Researcher: How does an antibody grip a surface where acidic side chains lie among small polar groups and scattered hydrophobic patches? Burying a charge is costly unless the binder replaces the water around it. That is the problem posed by this site on a bacterial orphan protein.

The target sequence is: MKKTIALTHPKIKTARLVDSIKHDIKKYLGRERRKALPEGTDYWTFDCQFGATQETAVEVFTSEINKKIDEAVEQELTGFYVEILARAAAHKPKTDTTQND

The starting antibody Fv is: VH: EVQLVESGGGLVKPGGSLRLSCAASGFTFSDYRMHWVRQTPEKRLEWVATISQSGIRTYFPDSVKGRFTISRDNAKNSLYLQMNSLRAEDTAVYYCARWRSEIGRRAEAYFDVWGQGTTVTVSS VL: DIVMTQTPLSLSVTPGQPASISCKSSQRLVLSNGNSFLNWYLQKPGQSPQLLIYYASKRASGVPDRFSGSGSGTDFTLKISRVEAEDVGVYYCMQALQFPLTFGGGTKVEIK

Computed backbone of the complex, before any changes:
Amino acid sequence: MKKTIALTHPKIKTARLVDSIKHDIKKYLGRERRKALPEGTDYWTFDCQFGATQETAVEVFTSEINKKIDEAVEQELTGFYVEILARAAAHKPKTDTTQND
Amino acid sequence: EVQLVESGGGLVKPGGSLRLSCAASGFTFSDYRMHWVRQTPEKRLEWVATISQSGIRTYFPDSVKGRFTISRDNAKNSLYLQMNSLRAEDTAVYYCARWRSEIGRRAEAYFDVWGQGTTVTVSS
Amino acid sequence: DIVMTQTPLSLSVTPGQPASISCKSSQRLVLSNGNSFLNWYLQKPGQSPQLLIYYASKRASGVPDRFSGSGSGTDFTLKISRVEAEDVGVYYCMQALQFPLTFGGGTKVEIK
Repeated sequence: MKKTIALTHPKIKTARLVDSIKHDIKKYLGRERRKALPEGTDYWTFDCQFGATQETAVEVFTSEINKKIDEAVEQELTGFYVEILARAAAHKPKTDTTQND
Repeated sequence: EVQLVESGGGLVKPGGSLRLSCAASGFTFSDYRMHWVRQTPEKRLEWVATISQSGIRTYFPDSVKGRFTISRDNAKNSLYLQMNSLRAEDTAVYYCARWRSEIGRRAEAYFDVWGQGTTVTVSS
Repeated sequence: DIVMTQTPLSLSVTPGQPASISCKSSQRLVLSNGNSFLNWYLQKPGQSPQLLIYYASKRASGVPDRFSGSGSGTDFTLKISRVEAEDVGVYYCMQALQFPLTFGGGTKVEIK
């Protein structure tokens, strides 16, 4: 997901629009987490960035996105840029060159 | 004492390649988006490349896209610019620059620290 | 691309006198909250550029009060209320709204 998302709408109040945006992001993360994993990987993780624009965006944790949306509303931004890129990852295994001692 | 020190500049013929390095010190390098900005002989400043904190995201103007690659090694506090298929118009002083950007109450978007520059000359 | 146009190209100032530099953008540099994505840099002789002003009007840390920025939309001004010898160099505006990031052509300030 690479999107500039509006925080204003001619017919929808900001609070309802924000709830819808947060819901859509949650659904997106859920769909990506359920995708088939490449061989040798255990789970999906996400590389995220957030800002007023792509140029001002900073990398953030997935768990911070909702707080950043609320901050954008407090700053009276009419929109924001969010980027959420799925990446297949593996749990770090114990060394298996010997028995687990 | 935040410092950025560029190296790797030199004289190269058109079509040649160079790799520039930038050594960072005095700050947590991995917290910052980094850039390359060049200054032409006519003293114009041109943005050349951007890399995100993790190195996953890179951005380039059309003038260098496909010819230049930006990378970083956060364990070594180092930023790199690989320049291929060099042209005369790539002749410049190349600066590495730290980008400051904050989200929330005080959004910031500027180059707050610059290196001293390294000179690249592309000439027959 | 957003084109940044600076005037004048050079400026010769008697010490203690004011100076004013104009920067015009081909597009508005404001998205929503009234902040303009415009920065000013100073490059002193033999040095790298250094940040002077961000968001059109906010002074960077350690920048003297004699520097002030103003403007919004597409028209921006940097003023130096009393020019000192240490203020000589080339001044650049830059837009941070969108890629490609673009700079003005520079204004050289000299002391007479």

Modeller: All the structures and binding effects here come from computation, not measurement. HC and LC mark the binder's heavy and light chains, and numbering runs sequentially along each chain.

Researcher: What does phenylalanine in place of LC Leu97 do?

Modeller: It is predicted to impair binding. The leucine, in the third LC loop, only grazes target Thr53 and Glu55. The variant cannot be placed reliably on the target, so contacts don't explain the loss. The start remains the running best.

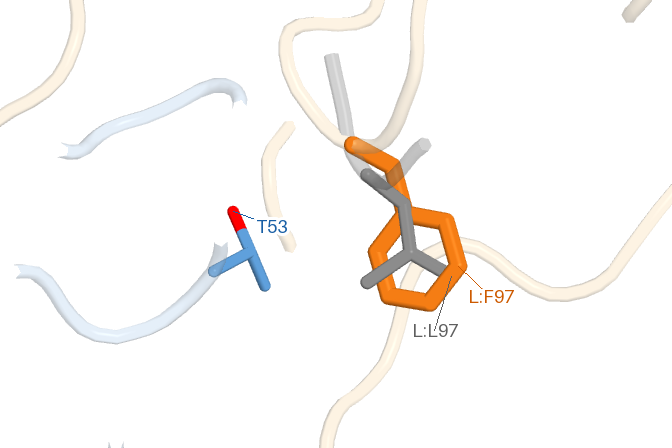
Phenylalanine in place of LC Leu97 near target Thr53, with the old side chain gray, the new one orange and the target blue. Each close-up shows one of several predicted models, with close polar atoms joined by dashes; a bond that most other predictions lack is treated as absent in the text.

Researcher: And arginine in place of HC Gln53, glutamine in place of HC Arg105 and tyrosine in place of LC Gln98?

Modeller: That variant is expected to be a much weaker binder. Beforehand, HC Gln53 rests against target Glu59, the HC Arg105 backbone hydrogen-bonds to target Gln75, and LC Gln98 skims target Glu55. The new arrangement is uncertain, and no single mutation can be blamed.

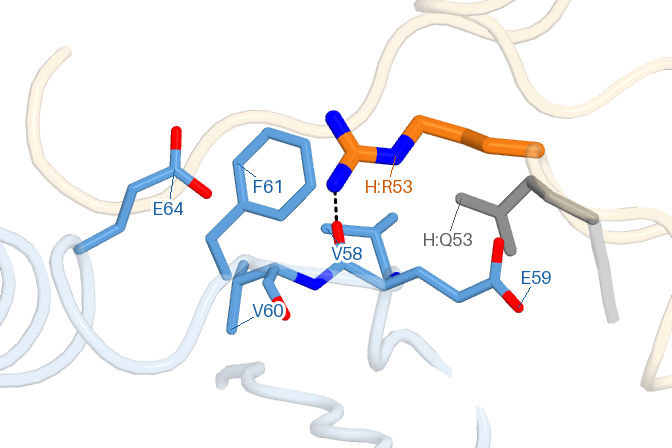
Arginine in place of HC Gln53, with target Val58, Glu59, Val60, Phe61 and Glu64.

Researcher: What about lysine in place of LC Ser32?

Modeller: A weaker binder is expected. The serine, in the first LC loop, lies against target Thr78. A long, charged side chain may fit poorly there, though the variant gives no dependable pose to check.

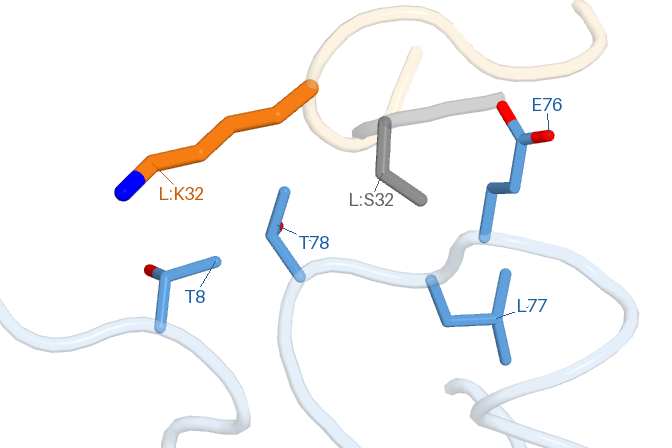
Lysine in place of LC Ser32, laid onto the earlier pose beside target Thr8, Glu76, Leu77 and Thr78.

Researcher: The next step combines aspartate in place of HC Glu102, aspartate in place of LC Asn33 and phenylalanine in place of LC Ala96. How does it fare?

Modeller: It is predicted to improve binding and becomes the running best. LC Ala96 hardly reaches target Glu55 and Thr56, whereas the phenylalanine presses against Thr56. LC residue 33 loses its contact with target Leu77, and neither acid at HC 102 has a steady partner. HC Arg105 also loses its bond to target Gln75, and HC Ala109 its contact with target Thr56. The ring may fill spare room, but its contribution isn't isolated.

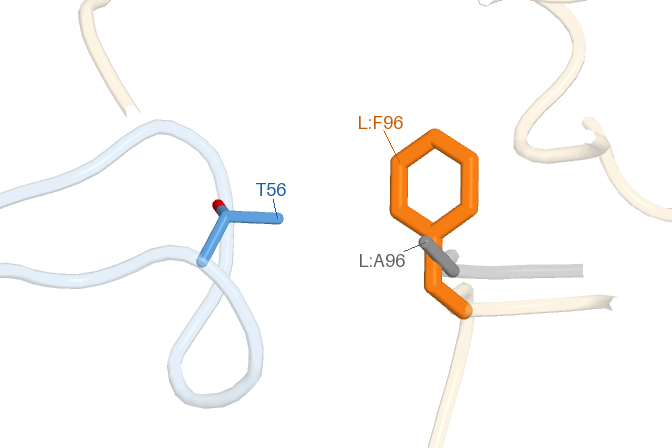
Phenylalanine in place of LC Ala96, with target Thr56.

Researcher: On that background, what comes of aspartate in place of LC Gln98?

Modeller: This mutation is predicted to impair binding. The neutral glutamine just brushes target Glu55, while aspartate puts a negative charge near that carboxylate, so repulsion is the likely cause. HC Ile56 also loses contact with target Asp47.

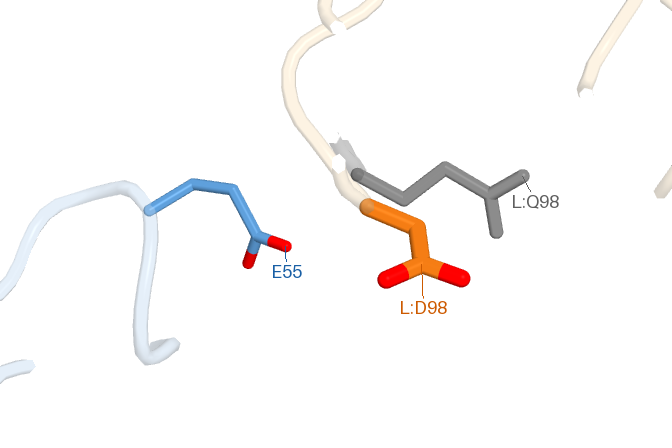
Aspartate in place of LC Gln98, with target Glu55.

Researcher: And glutamate in place of HC Ile103?

Modeller: The result is expected to be a far weaker binder. From the third HC loop, the isoleucine nestles among target Phe50, Gly51, Ala52, Ala72 and Leu77. No reliable pose emerges with glutamate, but this largely nonpolar patch probably offers a carboxylate little in return for shedding water.

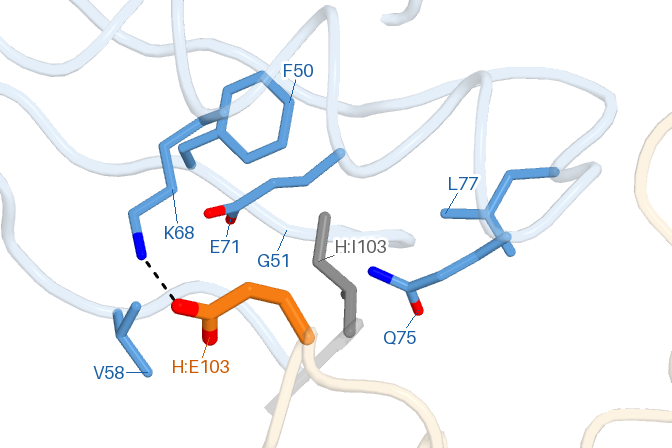
Glutamate in place of HC Ile103, with target residues including Phe50, Gly51, Glu71 and Leu77.

Researcher: How about tyrosine in place of HC Ser52?

Modeller: It is predicted to impair binding severely. This serine in the second HC loop sits against target Glu59 and hydrogen-bonds to it. Tyrosine also has a hydroxyl, but carries it beyond a bulky ring that may not fit. The variant's own contacts are uncertain.

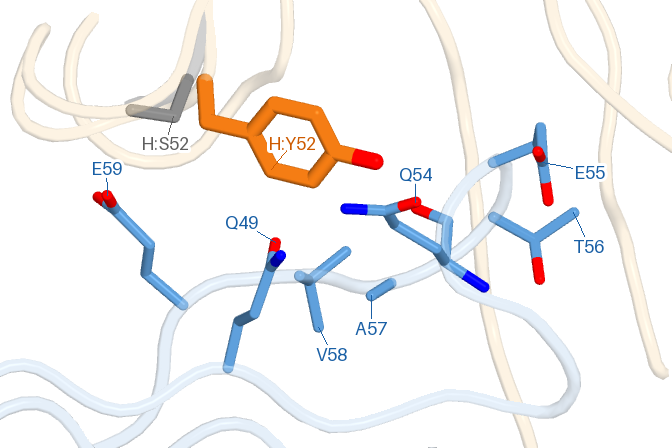
Tyrosine in place of HC Ser52, laid onto the earlier pose near target Gln49 and Gln54 through Glu59.

Researcher: What happens with lysine in place of HC Trp99?

Modeller: A much weaker binder is expected. The tryptophan makes only glancing contact with target Glu55 and Thr56, too little to explain the loss, and the variant has no trustworthy placement. Perhaps the ring supports the shape of the third HC loop.

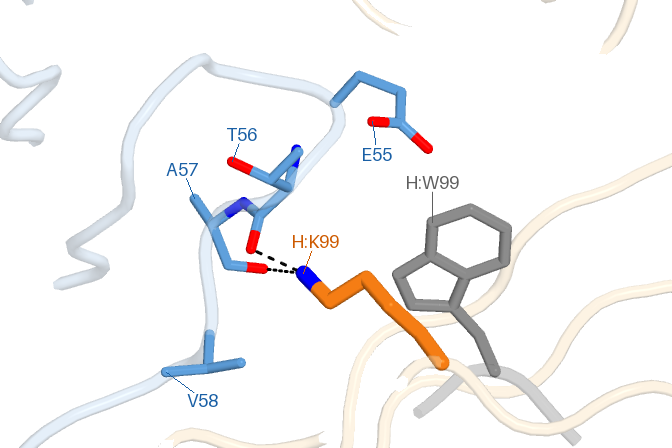
Lysine in place of HC Trp99, with target Glu55 through Val58.

Researcher: And phenylalanine in place of LC Leu101?

Modeller: That is predicted to improve binding greatly, and it joins the running best. By this stage the leucine has no steady target contact, while phenylalanine lies against target Glu55. The larger ring plausibly closes a gap beside the glutamate's methylene groups. Elsewhere, HC Asp102 gains a salt bridge to target Lys68 while nearing the like charge of Glu71, and HC Arg33 gives up hydrogen bonds to target Gln49 and the Gln54 backbone.

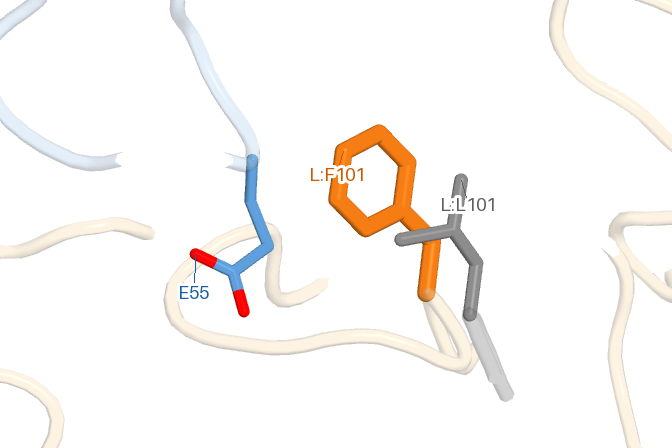
Phenylalanine in place of LC Leu101, with target Glu55.

Researcher: What of phenylalanine in place of HC Ser52, histidine in place of HC Gln53 and asparagine in place of HC Gly104?

Modeller: Together they are predicted to impair binding sharply. In the running best, HC Ser52 and Gln53 hydrogen-bond to target Glu59, the latter to its backbone, and the HC Gly104 backbone bonds to target Gln75. The variant's pose is unresolved. Crowding at HC 52 would match the tyrosine result, but the other mutations could contribute.

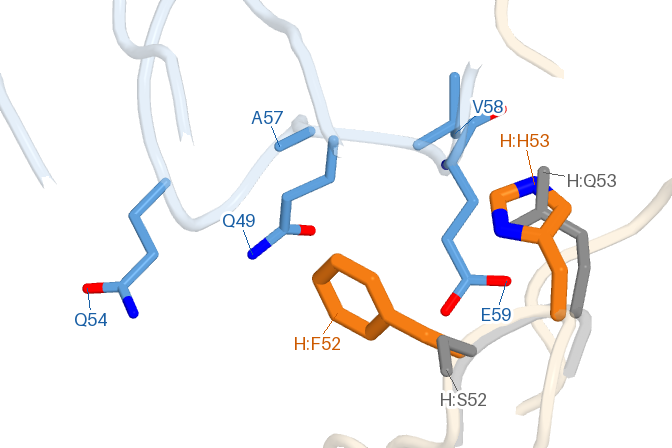
Histidine in place of HC Gln53 and phenylalanine in place of HC Ser52, laid onto the earlier pose near target Gln49, Val58 and Glu59.

Researcher: Then aspartate in place of HC Gly104, tryptophan in place of LC Ser32 and serine in place of LC Asp33?

Modeller: This combination is expected to be a far weaker binder. Where LC Ser32 only skims target Thr78, tryptophan covers target Thr4, Thr78 and Gly79, and its backbone bonds to Thr78. LC residue 33 stays marginal, and HC Arg33 regains its bonds to target Gln49 and Gln54. However, HC Asp104 loses the glycine's backbone bond to target Gln75 and merely grazes it and Glu71. That loss may outweigh the gains, though the mutations aren't separated.

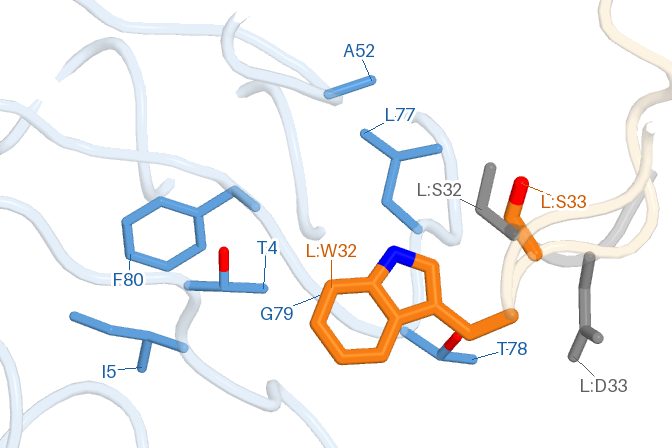
Tryptophan in place of LC Ser32 and serine in place of LC Asp33, with target residues including Thr4, Leu77, Thr78 and Gly79.

Researcher: What does isoleucine in place of LC Phe101 do?

Modeller: It is predicted to impair binding greatly, so phenylalanine stays. The ring's contact with target Glu55 disappears, and isoleucine finds no steady partner. HC Gln53 loses its bond to the target Glu59 backbone, and HC Asp102 leaves target Lys68 and Glu71, although HC Arg33 recovers its bonds to target Gln49 and Gln54. Both leucine and isoleucine seem to lack the ring's reach.

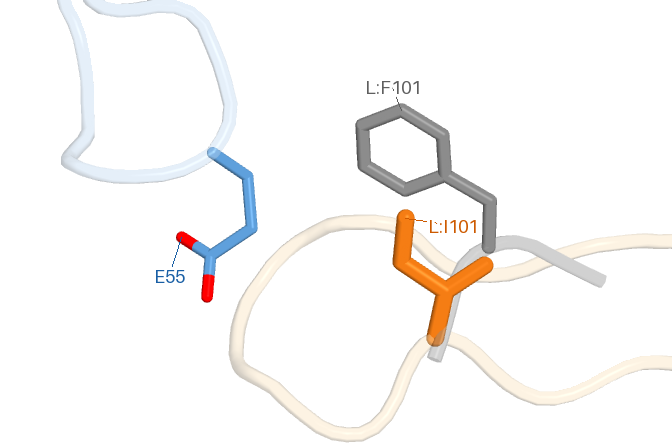
Isoleucine in place of LC Phe101, with target Glu55.

Researcher: And leucine in place of HC Ala107?

Modeller: This variant is expected to be a stronger binder and becomes the running best. Alanine scarcely meets target Gln75, whereas leucine reaches target Leu77, probably burying more hydrophobic surface. Some contacts also return: the HC Arg105 backbone with target Gln75, HC Ala109 with target Thr56, and LC residue 33 with target Leu77.

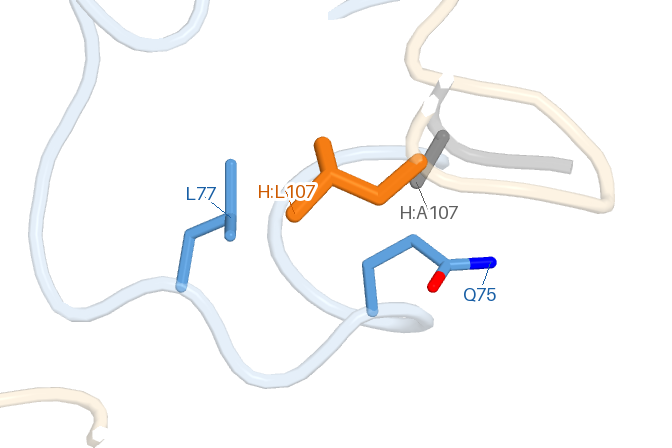
Leucine in place of HC Ala107, with target Gln75 and Leu77.

Researcher: How do serine in place of HC Arg33, arginine in place of HC Ser101 and glutamate in place of HC Asp102 fare together?

Modeller: They are predicted to impair binding heavily. HC Arg33 hydrogen-bonds to the target backbone at Glu55 and Ala57, HC Ser101 does so at Thr56, and HC Asp102 pairs with target Lys68. The variant yields no credible pose. Changing side-chain lengths may disrupt this network, but the blame can't be apportioned.

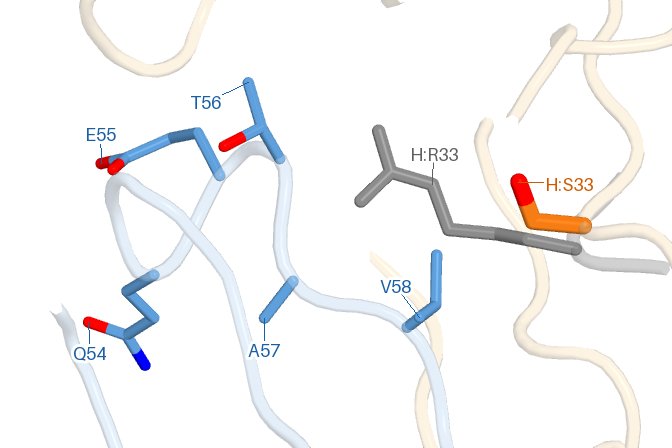
Serine in place of HC Arg33, with target Gln54 through Val58.

Researcher: What about alanine in place of HC Tyr59, arginine in place of LC Ser32 and isoleucine in place of LC Leu97?

Modeller: A weaker binder is expected from this step. Alanine drops the tyrosine's faint contacts with target Gln49 and Gln54, and LC residue 97 brushes target Glu55 either way. Arginine loses the hydrogen bond that serine now makes to target Thr78, while neighbouring LC Asp33 lets go of target Leu77 and the Thr78 backbone. That echoes the lysine result at LC 32, without proving arginine responsible.

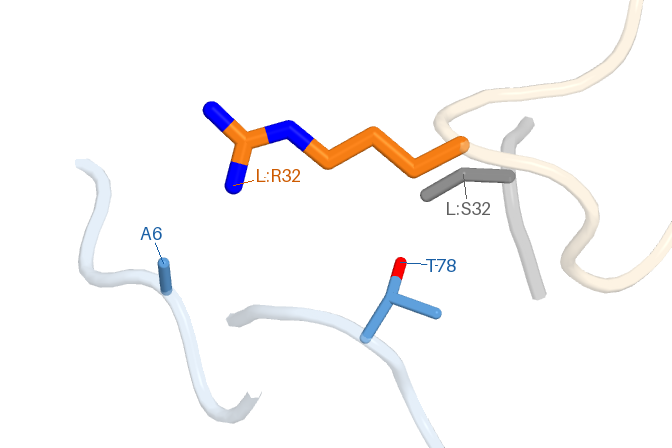
Arginine in place of LC Ser32, with target Ala6 and Thr78.

Researcher: And threonine in place of HC Ser101?

Modeller: It is predicted to impair binding. Serine's hydrogen bond to the target Thr56 backbone gives way to contact with target Val58, which HC Arg33 now also meets. The salt bridge to target Lys68 goes, as do the contacts of HC Ile103 with target Leu77 and HC Ala109 with target Thr56. The added methyl group may nudge the loop out of position.

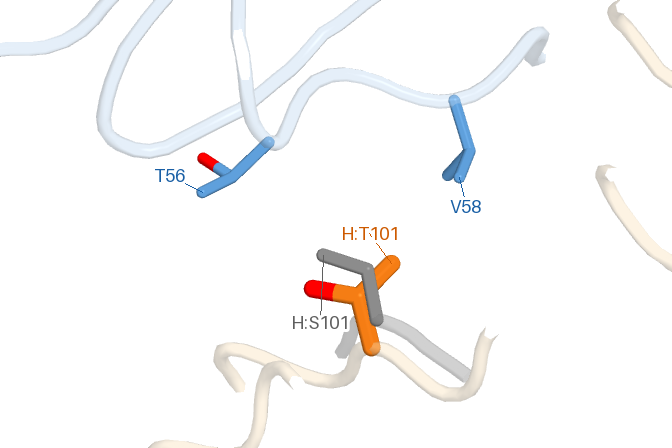
Threonine in place of HC Ser101, with target Thr56 and Val58.

Researcher: What follows from valine in place of HC Ala109?

Modeller: The variant is expected to be a weaker binder. Both residues rest on target Thr56, but with valine, HC Asp102 loses its salt bridge to target Lys68 and HC Gly104 its bond to target Gln75. Extra bulk at an existing contact probably displaces the loop.

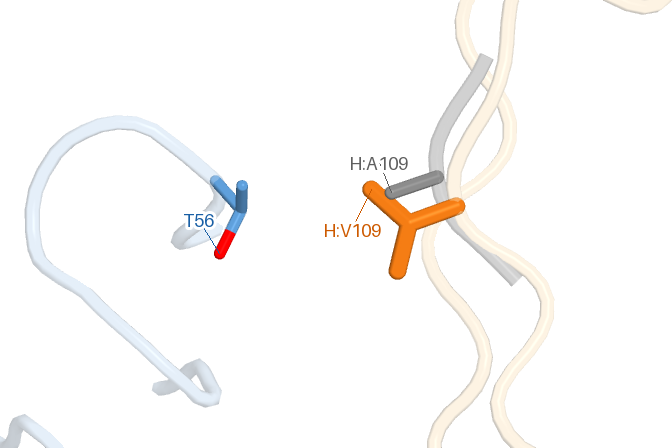
Valine in place of HC Ala109, with target Thr56.

Researcher: And serine in place of HC Arg57?

Modeller: That mutation is predicted to impair binding. Arginine forms salt bridges with target Glu59 and Glu83, bonds to the Asp47 backbone and lies along Gln49. Serine offers only a hydrogen bond to Gln49. HC Arg33 and LC Phe99 gain hydrogen bonds, but HC Trp99 leaves target Thr56, and HC Asp102 parts from target Lys68 and Glu71. A short, neutral side chain apparently cannot replace a long cation between acids.

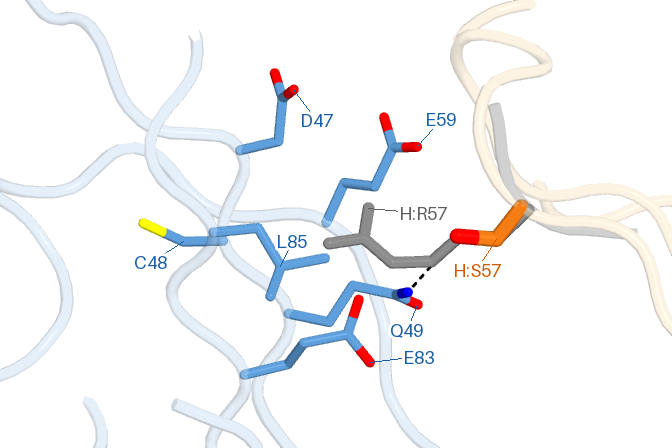
Serine in place of HC Arg57, with target residues including Asp47, Gln49, Glu59 and Glu83.

Researcher: Which design is best overall?

Modeller: The one carrying HC Asp102 and Leu107 with LC Asp33, Phe96 and Phe101. It is expected to be a far stronger binder than the start, and its interface is modelled with confidence.

Its sequence is: VH: EVQLVESGGGLVKPGGSLRLSCAASGFTFSDYRMHWVRQTPEKRLEWVATISQSGIRTYFPDSVKGRFTISRDNAKNSLYLQMNSLRAEDTAVYYCARWRSDIGRRLEAYFDVWGQGTTVTVSS VL: DIVMTQTPLSLSVTPGQPASISCKSSQRLVLSDGNSFLNWYLQKPGQSPQLLIYYASKRASGVPDRFSGSGSGTDFTLKISRVEAEDVGVYYCMQFLQFPFTFGGGTKVEIK

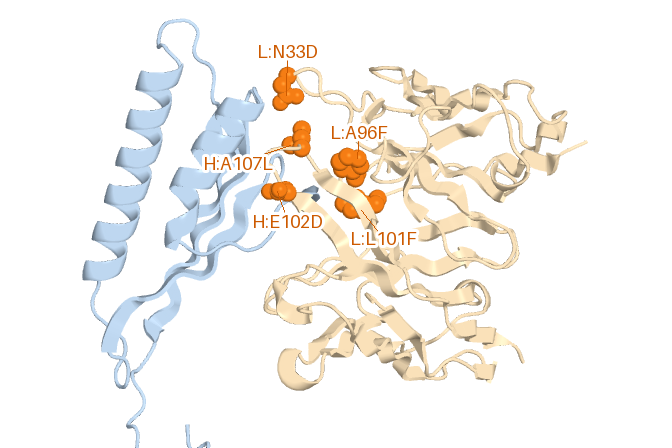
The whole final complex, with the target pale blue, the binder pale orange and side chains that differ from the start as orange spheres.

Researcher: So what does this target want from a binder?

Modeller: The predictions favor hydrophobic contacts framed by closely fitted polar ones. An aromatic ring at LC 101 suits target Glu55, and aliphatic side chains at HC 103 and 107 suit the patch around target Phe50 and Leu77. LC Phe96 covers target Thr56, though its support comes only from a combined step.

On the polar side, they favor a small hydroxyl side chain at HC 52 for target Glu59, and arginine at HC 57 to bridge target Glu59 and Glu83. The best model also keeps HC Arg33 and Ser101 bonded to the target backbone, and the backbone of HC Gly104 and Arg105 bonded to target Gln75.

They disfavor acids at HC 103 and LC 98, lysine at HC 99 and LC 32, phenylalanine at LC 97, and added bulk at HC 52, 101 and 109. Larger side chains appear useful where they reach across a gap to the target, while small residues that already fit closely are best kept small.